The target was a peptidase inhibitor of family I36 from Streptomyces sp. CB02923.

Target sequence: MGAGPALAAPGAYVTVGYGINACESGKLCLYKDVNHNSRATHAVMLTNRNVNSLSNYEFDNKASSYVNRSGRVVTLYKGQLHKGAEMTLDPGNRARVFPTGWDDTITSIKFH

Starting minibinder sequence: MAKSIIEKLEKIFEGKGKSKEELKEELKKVLEKEKVKIEINIKQDDGPETRRLSRPENTEKAVEELVEVKEKLLKGKKPESFSVKISK

Co-folded model of the target and the binder:
Amino acid sequence: MGAGPALAAPGAYVTVGYGINACESGKLCLYKDVNHNSRATHAVMLTNRNVNSLSNYEFDNKASSYVNRSGRVVTLYKGQLHKGAEMTLDPGNRARVFPTGWDDTITSIKFH
Amino acid sequence: MAKSIIEKLEKIFEGKGKSKEELKEELKKVLEKEKVKIEINIKQDDGPETRRLSRPENTEKAVEELVEVKEKLLKGKKPESFSVKISK
């Protein structure tokens, strides 16, 4: 990084992109398509803070792969407000697909 | 469908058979209507990561860069990673 001030980046936002490096360092990233959107450019949801509802980002029930670059343990939930079935991602964990029954189900996110 | 800017960009990047001029016009309409800043990040397999910033008052450069990425994708010259961050 050598340029002047970057765009002000919120802690949670959506991009379009593909590849592991579309996940900004320090973020948990959810990708709309499997294999980190490697076949086509799709939405990527990034966050470094709790998200009570991914519907606020038009990303509810859309995640199909992930990368956890946040350095923290993250819990993903099928319900809003950190409710319902949950799965936990260790720091550095990544997956090209979600486990059976989890594709397109993620609704909220909690950091630990 | 006139949904979020993210969905509009996804549709543009999915489109096939559009001329370079058609792509530029579609992207220009989306970016100018939404009055957004964009940050384009590209990682090539054997090169350094490239980061470019565009603001609403100079969207033509941003449109040209996005068209170049789209052209590379269509020709199989796909970068290792690519993203477009959008802010207001």
């Amino acid at each position: 990084m050598g340029a002047g001030p970057a765009l002000a980046a919120p802690g949670a936002y959506v991009t379009v992109g593909y590849g592991i490096n579309a996940c900004e360092s320090g973020k948990l990233c959810l990708y709309k398509d499997v294999n980190h959107n490697s076949r086509a450019t799709h939405a990527v949801m990034l966050t470094n803070r709790n998200v009570n509802s991914l519907s606020n980002y038009e990303f509810d029930n859309k995640a199909s792969s992930y990368v956890n670059r946040s350095g923290r343990v993250v819990t993903l939930y099928k319900g809003q407000l950190h409710k319902g079935a949950e799965m936990t991602l260790d720091p550095g964990n990544r997956a090209r697909v979600f486990p059976t029954g989890w594709d397109d189900t993620i609704t909220s996110i909690k950091f630990h | 469908m006139a949904k979020s800017i993210i969905e509009k960009l996804e549709k543009i990047f999915e489109g096939k058979g559009k001329s370079k001029e058609e792509l530029k016009e579609e992207l220009k309409k989306v970016l100018e209507k939404e009055k957004v800043k964009i940050e384009i990040n590209i990682k090539q397999d054997d090169g350094p990561e490239t980061r470019r910033l565009s603001r609403p008052e100079n969207t033509e450069k941003a449109v040209e860069e996005l068209v170049e990425v789209k052209e590379k994708l269509l020709k199989g010259k796909k970068p290792e990673s690519f993203s477009v961050k959008i802010s207001k």

All structures and outcomes below were model predictions, with no experimental test behind them.

## Variant 1: position 73

Mutating the binder's leucine 73 to arginine, in helix 3, gave a design expected to bind more strongly. Leucine had rested against target Tyr18. Arginine kept that contact, reached target Arg39 and Ala40, and hydrogen-bonded to the backbone of Ser38 and Arg39. Its long side chain, tipped with hydrogen-bond donors, plausibly suited this loop. This variant became the working design.

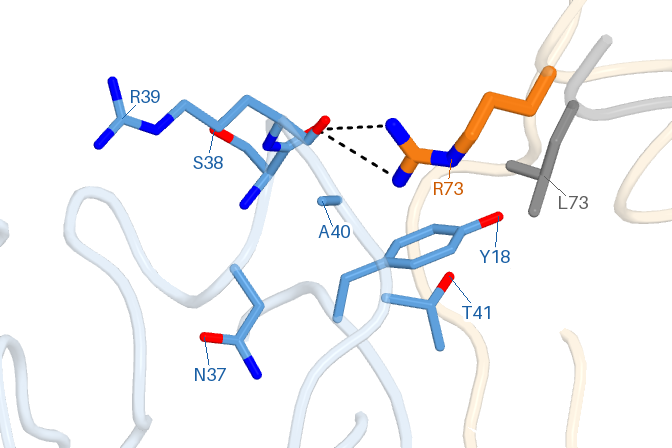
Leucine 73 to arginine near target Tyr18, Ser38 and Arg39, with the old side chain gray, the new one orange and target residues blue. Throughout, dashed lines are the polar contacts of just the one model drawn; the description keeps to bonds found in a majority of the models.

## Variant 2: position 73

Changing arginine 73 to isoleucine left the predicted binding about the same. Isoleucine touched only target Tyr18, but binder Lys78 and Pro79 regained hydrogen bonds to target Ser38 and Tyr18, perhaps compensating. Arginine stayed, although its hydrogen bonds appeared dispensable. The contacts did not explain why isoleucine matched it when leucine had not.

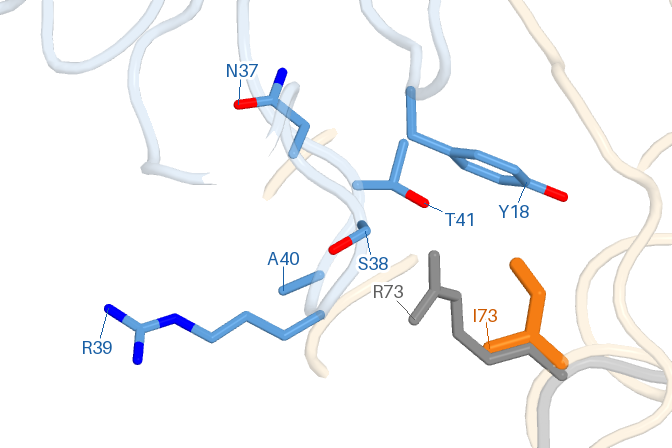
Arginine 73 to isoleucine near target Tyr18, Ser38 and Arg39.

## Variant 3: position 39

With glutamate 39 to methionine, in strand 1, the binder was about as likely to bind, by the model. Glutamate had touched target Leu7 and hydrogen-bonded to its backbone, whereas methionine made no lasting contact. That link seemed to contribute little, and the working design was unchanged.

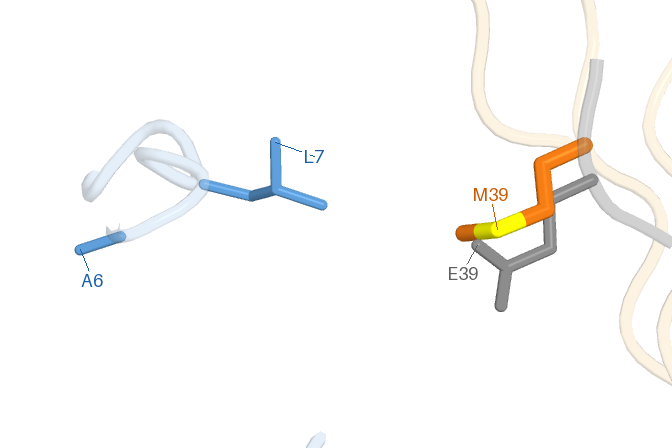
Glutamate 39 to methionine beside target Ala6 and Leu7.

## Variant 4: position 81

Serine 81 to tyrosine, in strand 3, was expected to make a weaker binder. Serine had nestled against target Gly19 and Asn21 and hydrogen-bonded to the latter's backbone. Tyrosine retained only a contact with Asn21, suggesting that its ring fitted poorly where the chains ran close together. Serine was kept.

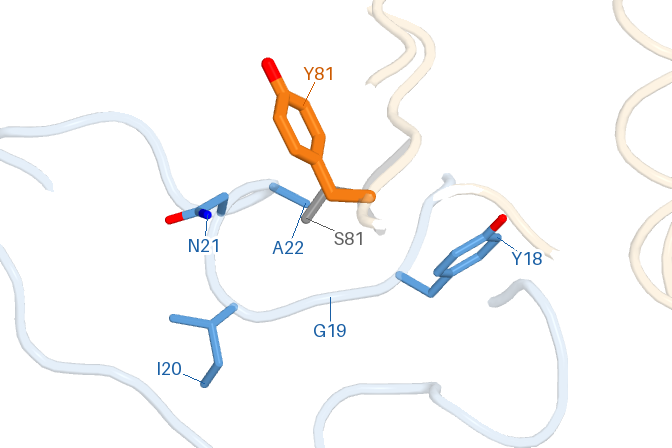
Serine 81 to tyrosine near target Gly19 and Asn21.

## Variant 5: positions 1, 10 and 73

Together, methionine 1 to valine, glutamate 10 to leucine and arginine 73 to tyrosine made binding far less likely, by the model. No reliable complex emerged. Binder Met1 had made no stable contact, but Glu10, in helix 1, had formed a salt bridge with target Lys32 and hydrogen bonds with His42 and the Ala43 backbone. Leucine could supply neither kind of bond, though no single mutation could be blamed. All were discarded.

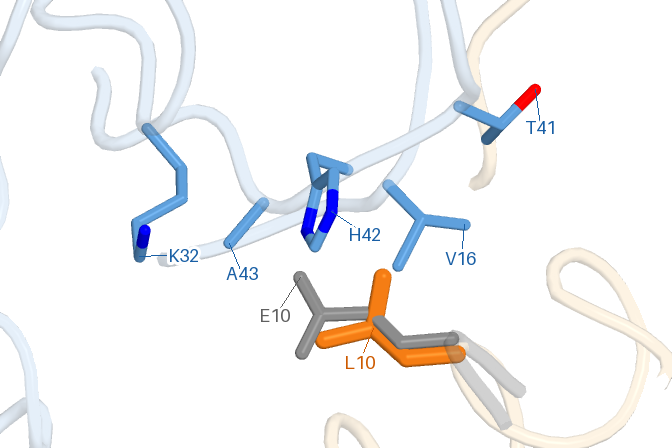
Glutamate 10 to leucine near target Lys32, His42 and Ala43.

## Variant 6: position 10

A weaker binder was expected from glutamate 10 to arginine. Arginine still lay against target His42, but the salt bridge and hydrogen bonds disappeared, and a positive charge near target Lys32 was probably unfavorable. New bonds from binder Glu14 to target Thr41 did not make up the difference, so glutamate remained.

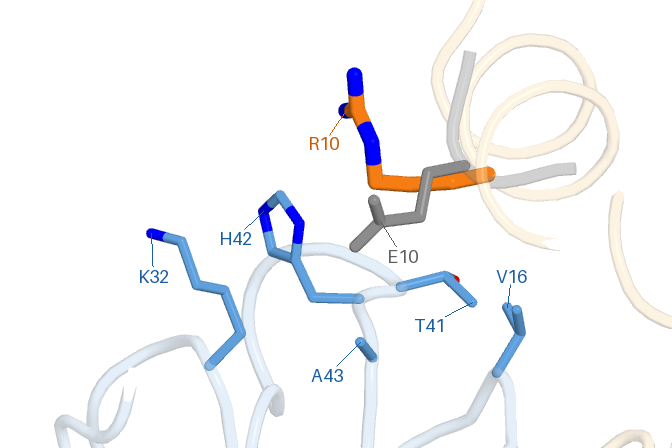
Glutamate 10 to arginine near target Lys32, His42 and Ala43.

## Variant 7: position 82

Phenylalanine 82 to tryptophan, in strand 3, was expected to yield a much weaker binder. Phenylalanine had paired backbone to backbone with target Tyr18 and pressed against Tyr18 and Thr41. The model could not place the variant with confidence, possibly because the larger ring did not fit. The mutation was dropped.

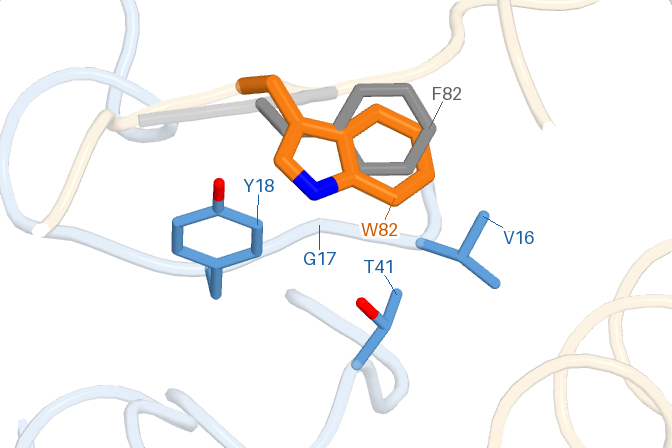
Phenylalanine 82 to tryptophan near target Tyr18 and Thr41.

## Variant 8: positions 6, 82 and 85

The combination of isoleucine 6 to tryptophan, phenylalanine 82 to tryptophan and lysine 85 to valine was far less likely to bind, by the model. Again the binding position was uncertain. Binder Ile6 had covered target Val14, Thr15 and Val16, while Lys85 had met target Tyr13, Thr15 and Glu24. Since Trp82 alone had been so damaging, little could be learned about the other mutations. None was kept.

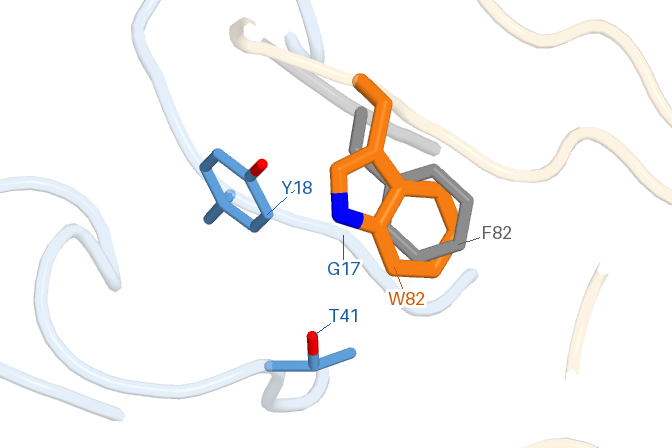
Phenylalanine 82 to tryptophan beside target Gly17, Tyr18 and Thr41.

## Variant 9: positions 10, 39 and 87

Glutamate 10 to glutamine, glutamate 39 to glutamine and serine 87 to asparagine left the expected strength essentially unchanged. Binder Gln10 lost the salt bridge but still touched target His42 and hydrogen-bonded to the Ala43 backbone. Binder Gln39 preserved the bond to target Leu7, which Asn87 touched more fully than serine had. A negative charge at position 10 thus seemed optional in this combination. The working design stood.

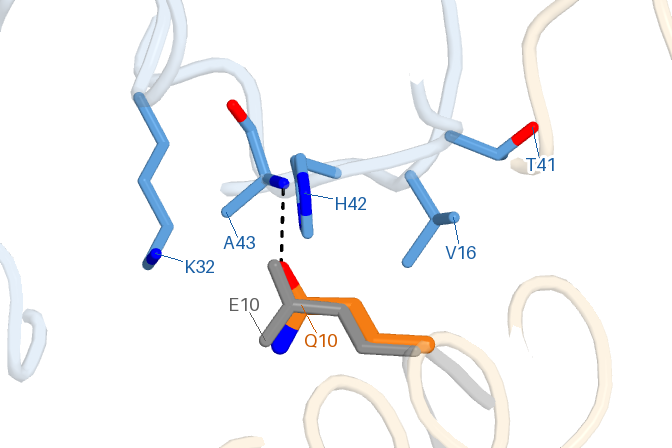
Glutamate 10 to glutamine near target Val16, His42 and Ala43.

## Variant 10: position 82

By the model, phenylalanine 82 to tyrosine made the design much less likely to bind. Tyrosine kept the backbone pairing and the contacts with target Tyr18 and Thr41, and also touched Gly17. Binder Ser81 lost its bond to target Asn21, but these shifts hardly explained so large a penalty. Taken with tryptophan, the result suggested little room for even an added hydroxyl. Phenylalanine stayed.

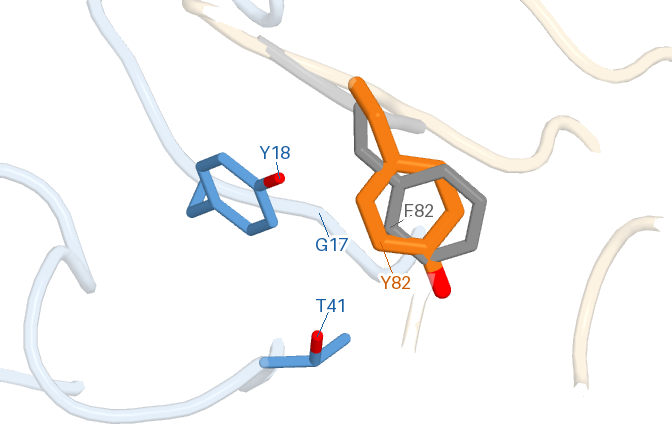
Phenylalanine 82 to tyrosine beside target Gly17, Tyr18 and Thr41.

## Variant 11: position 39

Glutamate 39 to isoleucine was expected to be neither stronger nor weaker as a binder. Like methionine, isoleucine gave up the contact and hydrogen bond with target Leu7 at no apparent cost. It was not adopted.

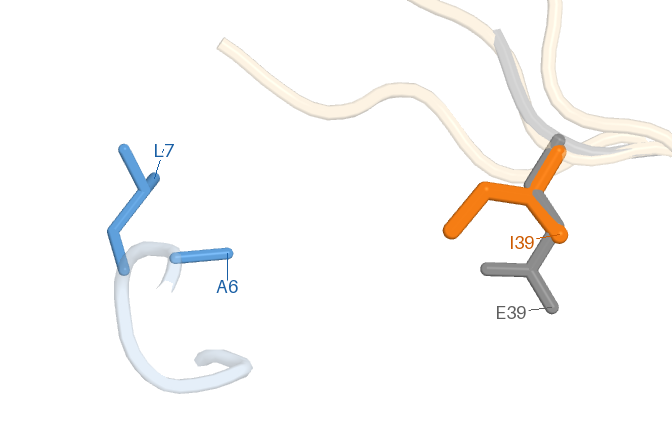
Glutamate 39 to isoleucine beside target Ala6 and Leu7.

## Variant 12: positions 13, 81 and 84

Predicted binding held steady with phenylalanine 13 to methionine, serine 81 to alanine and valine 84 to alanine. Binder Met13, in helix 1, took over the contact with target Thr41. Binder Ala81 still fitted against target Gly19 and Asn21 without serine's hydrogen bond, so small size seemed to matter more there. Binder Ala84 lost valine's side-chain contact with target Val16 but kept the backbone pairing. The set was not carried forward.

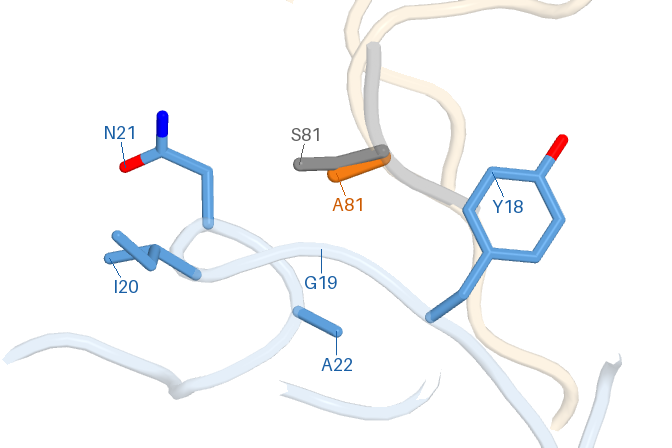
Serine 81 to alanine near target Gly19 and Asn21.

## Variant 13: positions 39, 80 and 84

A variant carrying glutamate 39 to aspartate, glutamate 80 to glutamine and valine 84 to alanine was roughly as likely to bind, by the model. The shorter binder Asp39 lost target Leu7, while Gln80 hydrogen-bonded to target Asn21, which glutamate had only grazed. Binder Ala84 again paired with target Val16, an interaction made by the main chain. The working design did not change.

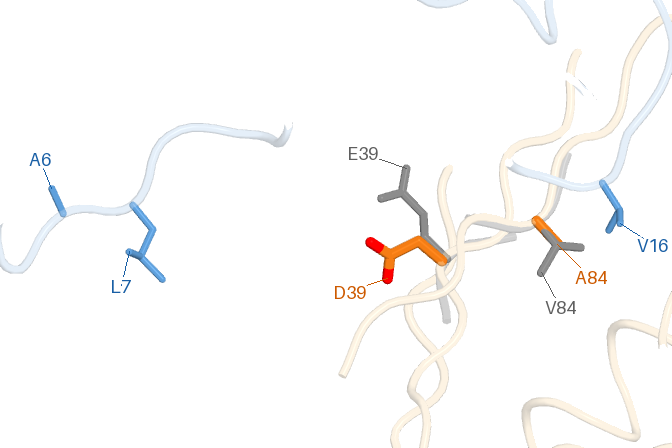
Valine 84 to alanine and glutamate 39 to aspartate, with target Val16, Ala6 and Leu7.

## Variant 14: position 13

After phenylalanine 13 to lysine, a far weaker binder was expected. Phenylalanine had leaned on target Thr41, and without it no dependable complex was found. Because methionine had been tolerated in variant 12, the position probably needed a hydrophobic side chain, though not necessarily a ring. Lysine was rejected.

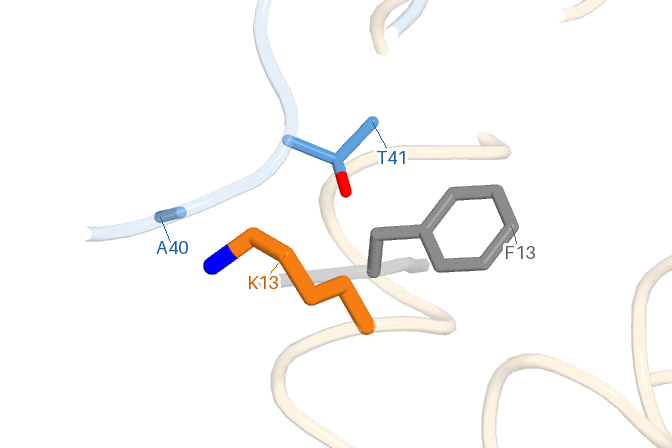
Phenylalanine 13 to lysine near target Ala40 and Thr41.

## Variant 15: position 39

Glutamate 39 to tryptophan made binding much less likely, by the model. The variant had no trustworthy placement on the target. Losing the bond to target Leu7 was an unlikely cause, since methionine, isoleucine and aspartate had all done without it. Tryptophan's bulk was the more plausible problem, and glutamate was retained.

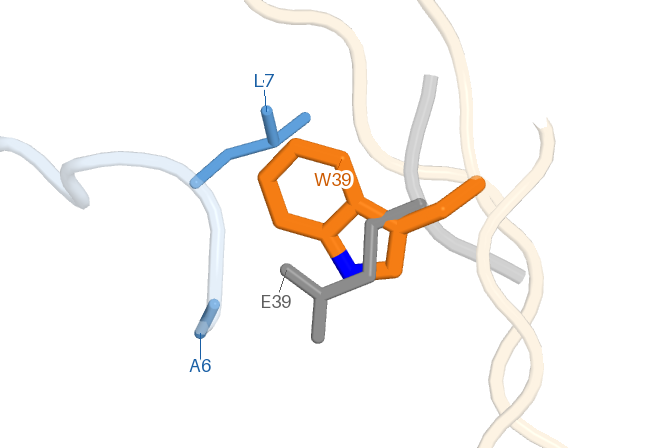
Glutamate 39 to tryptophan near target Ala6 and Leu7, with the variant superimposed on the earlier design's pose.

## Variant 16: position 49

Glutamate 49 to methionine, in a binder loop, was expected to produce a stronger binder. Glutamate had made no persistent contact, whereas methionine settled against target Asn21. Its flexible, uncharged side chain probably extended the contact surface. This became the working design.

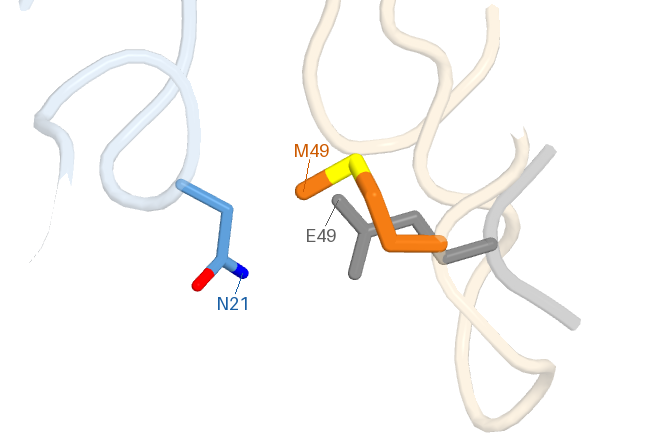
Glutamate 49 to methionine beside target Asn21.

## Variant 17: position 5

The model judged isoleucine 5 to valine, in helix 1, less likely to bind. Neither residue steadily touched the target, so contacts offered no explanation. Valine's lower helix propensity or smaller volume may have unsettled the binder itself. Isoleucine stayed.

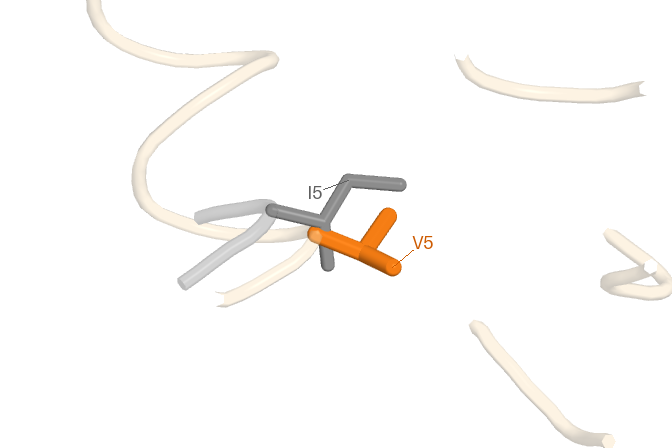
Isoleucine 5 to valine, with no target residue near enough to show.

## Variant 18: positions 37, 53 and 85

Lysine 37 to serine, leucine 53 to valine and lysine 85 to arginine together gave an expected stronger binder. Binder Ser37 and Val53, in strands 1 and 2, restored contacts with target Leu7 that had faded since the starting design. Binder Arg85 gave up lysine's salt bridge to target Glu24 but still touched Tyr13 and Thr15. It also reached target Leu7 and Ala9 and hydrogen-bonded to the backbone of Leu7 and Ala8. A better hold on this N-terminal loop may have explained the gain, though no mutation was isolated. All three entered the working design.

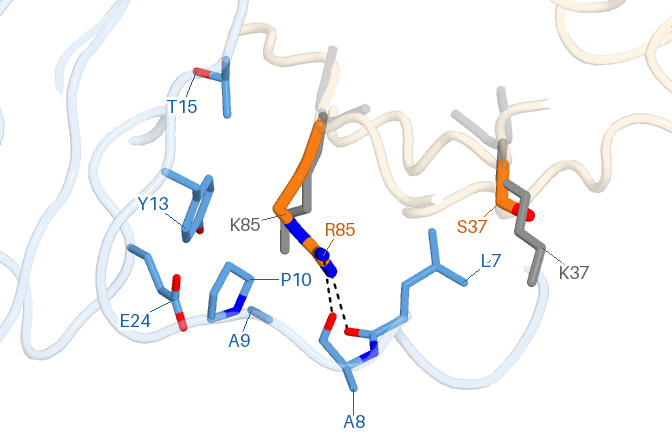
Lysine 85 to arginine and lysine 37 to serine near target Leu7, Ala8, Tyr13 and Thr15.

## Variant 19: positions 3, 52 and 61

With lysine 3 to alanine, arginine 52 to leucine and lysine 61 to arginine, the design was expected to be a much weaker binder. The model found no convincing complex. These positions, in a loop, strand 2 and helix 3, had made no steady target contacts, leaving the loss unexplained. The mutations were discarded.

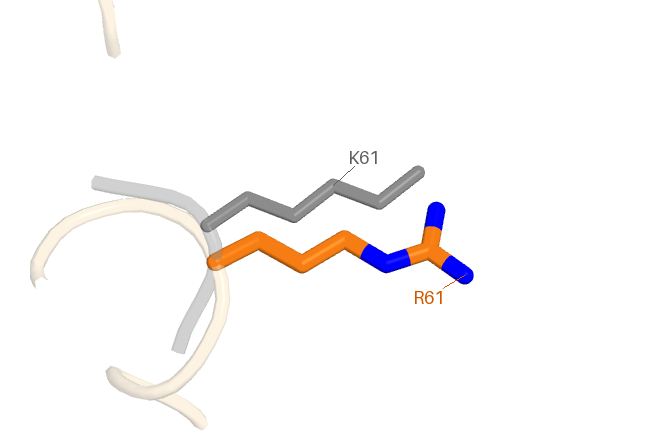
Lysine 61 to arginine, with the variant superimposed on the earlier design's pose and no target residue near enough to show.

## The resulting design

Variant 18 was the best overall, with a confidently modelled interface, and was expected to be a far stronger binder than the starting design. It carried the new residues Ser37, Met49, Val53, Arg73 and Arg85.

Final sequence: MAKSIIEKLEKIFEGKGKSKEELKEELKKVLEKEKVSIEINIKQDDGPMTRRVSRPENTEKAVEELVEVKEKRLKGKKPESFSVRISK

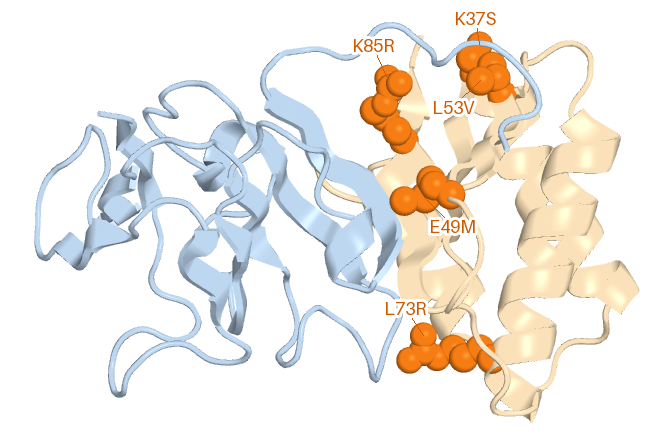
The final complex, with the target pale blue, the binder pale orange and the side chains that differ from the start as orange spheres.

## What the predictions favored

The predictions favored a binder strand that paired with target Val16 and Tyr18 through positions 84 and 82. Position 82 wanted phenylalanine and position 81 a small residue, while 84 tolerated alanine. Helix 1 carried the neighboring surface, with binder Ile6 and Leu9 against target Val16, a hydrophobic residue at 13 against target Thr41, and glutamate or glutamine at 10 by target His42 and Ala43.

Around this core, the model favored methionine at 49 against target Asn21, and arginine or isoleucine at 73 near target Tyr18. It also preferred binder Ser37, Val53 and Arg85, as a set, around target Leu7.

The choices to avoid were tyrosine or tryptophan at 82, tyrosine at 81, tryptophan at the otherwise permissive 39, and positive charge at 10 or 13. Even mutations without target contacts, such as isoleucine 5 to valine, could lower predicted binding.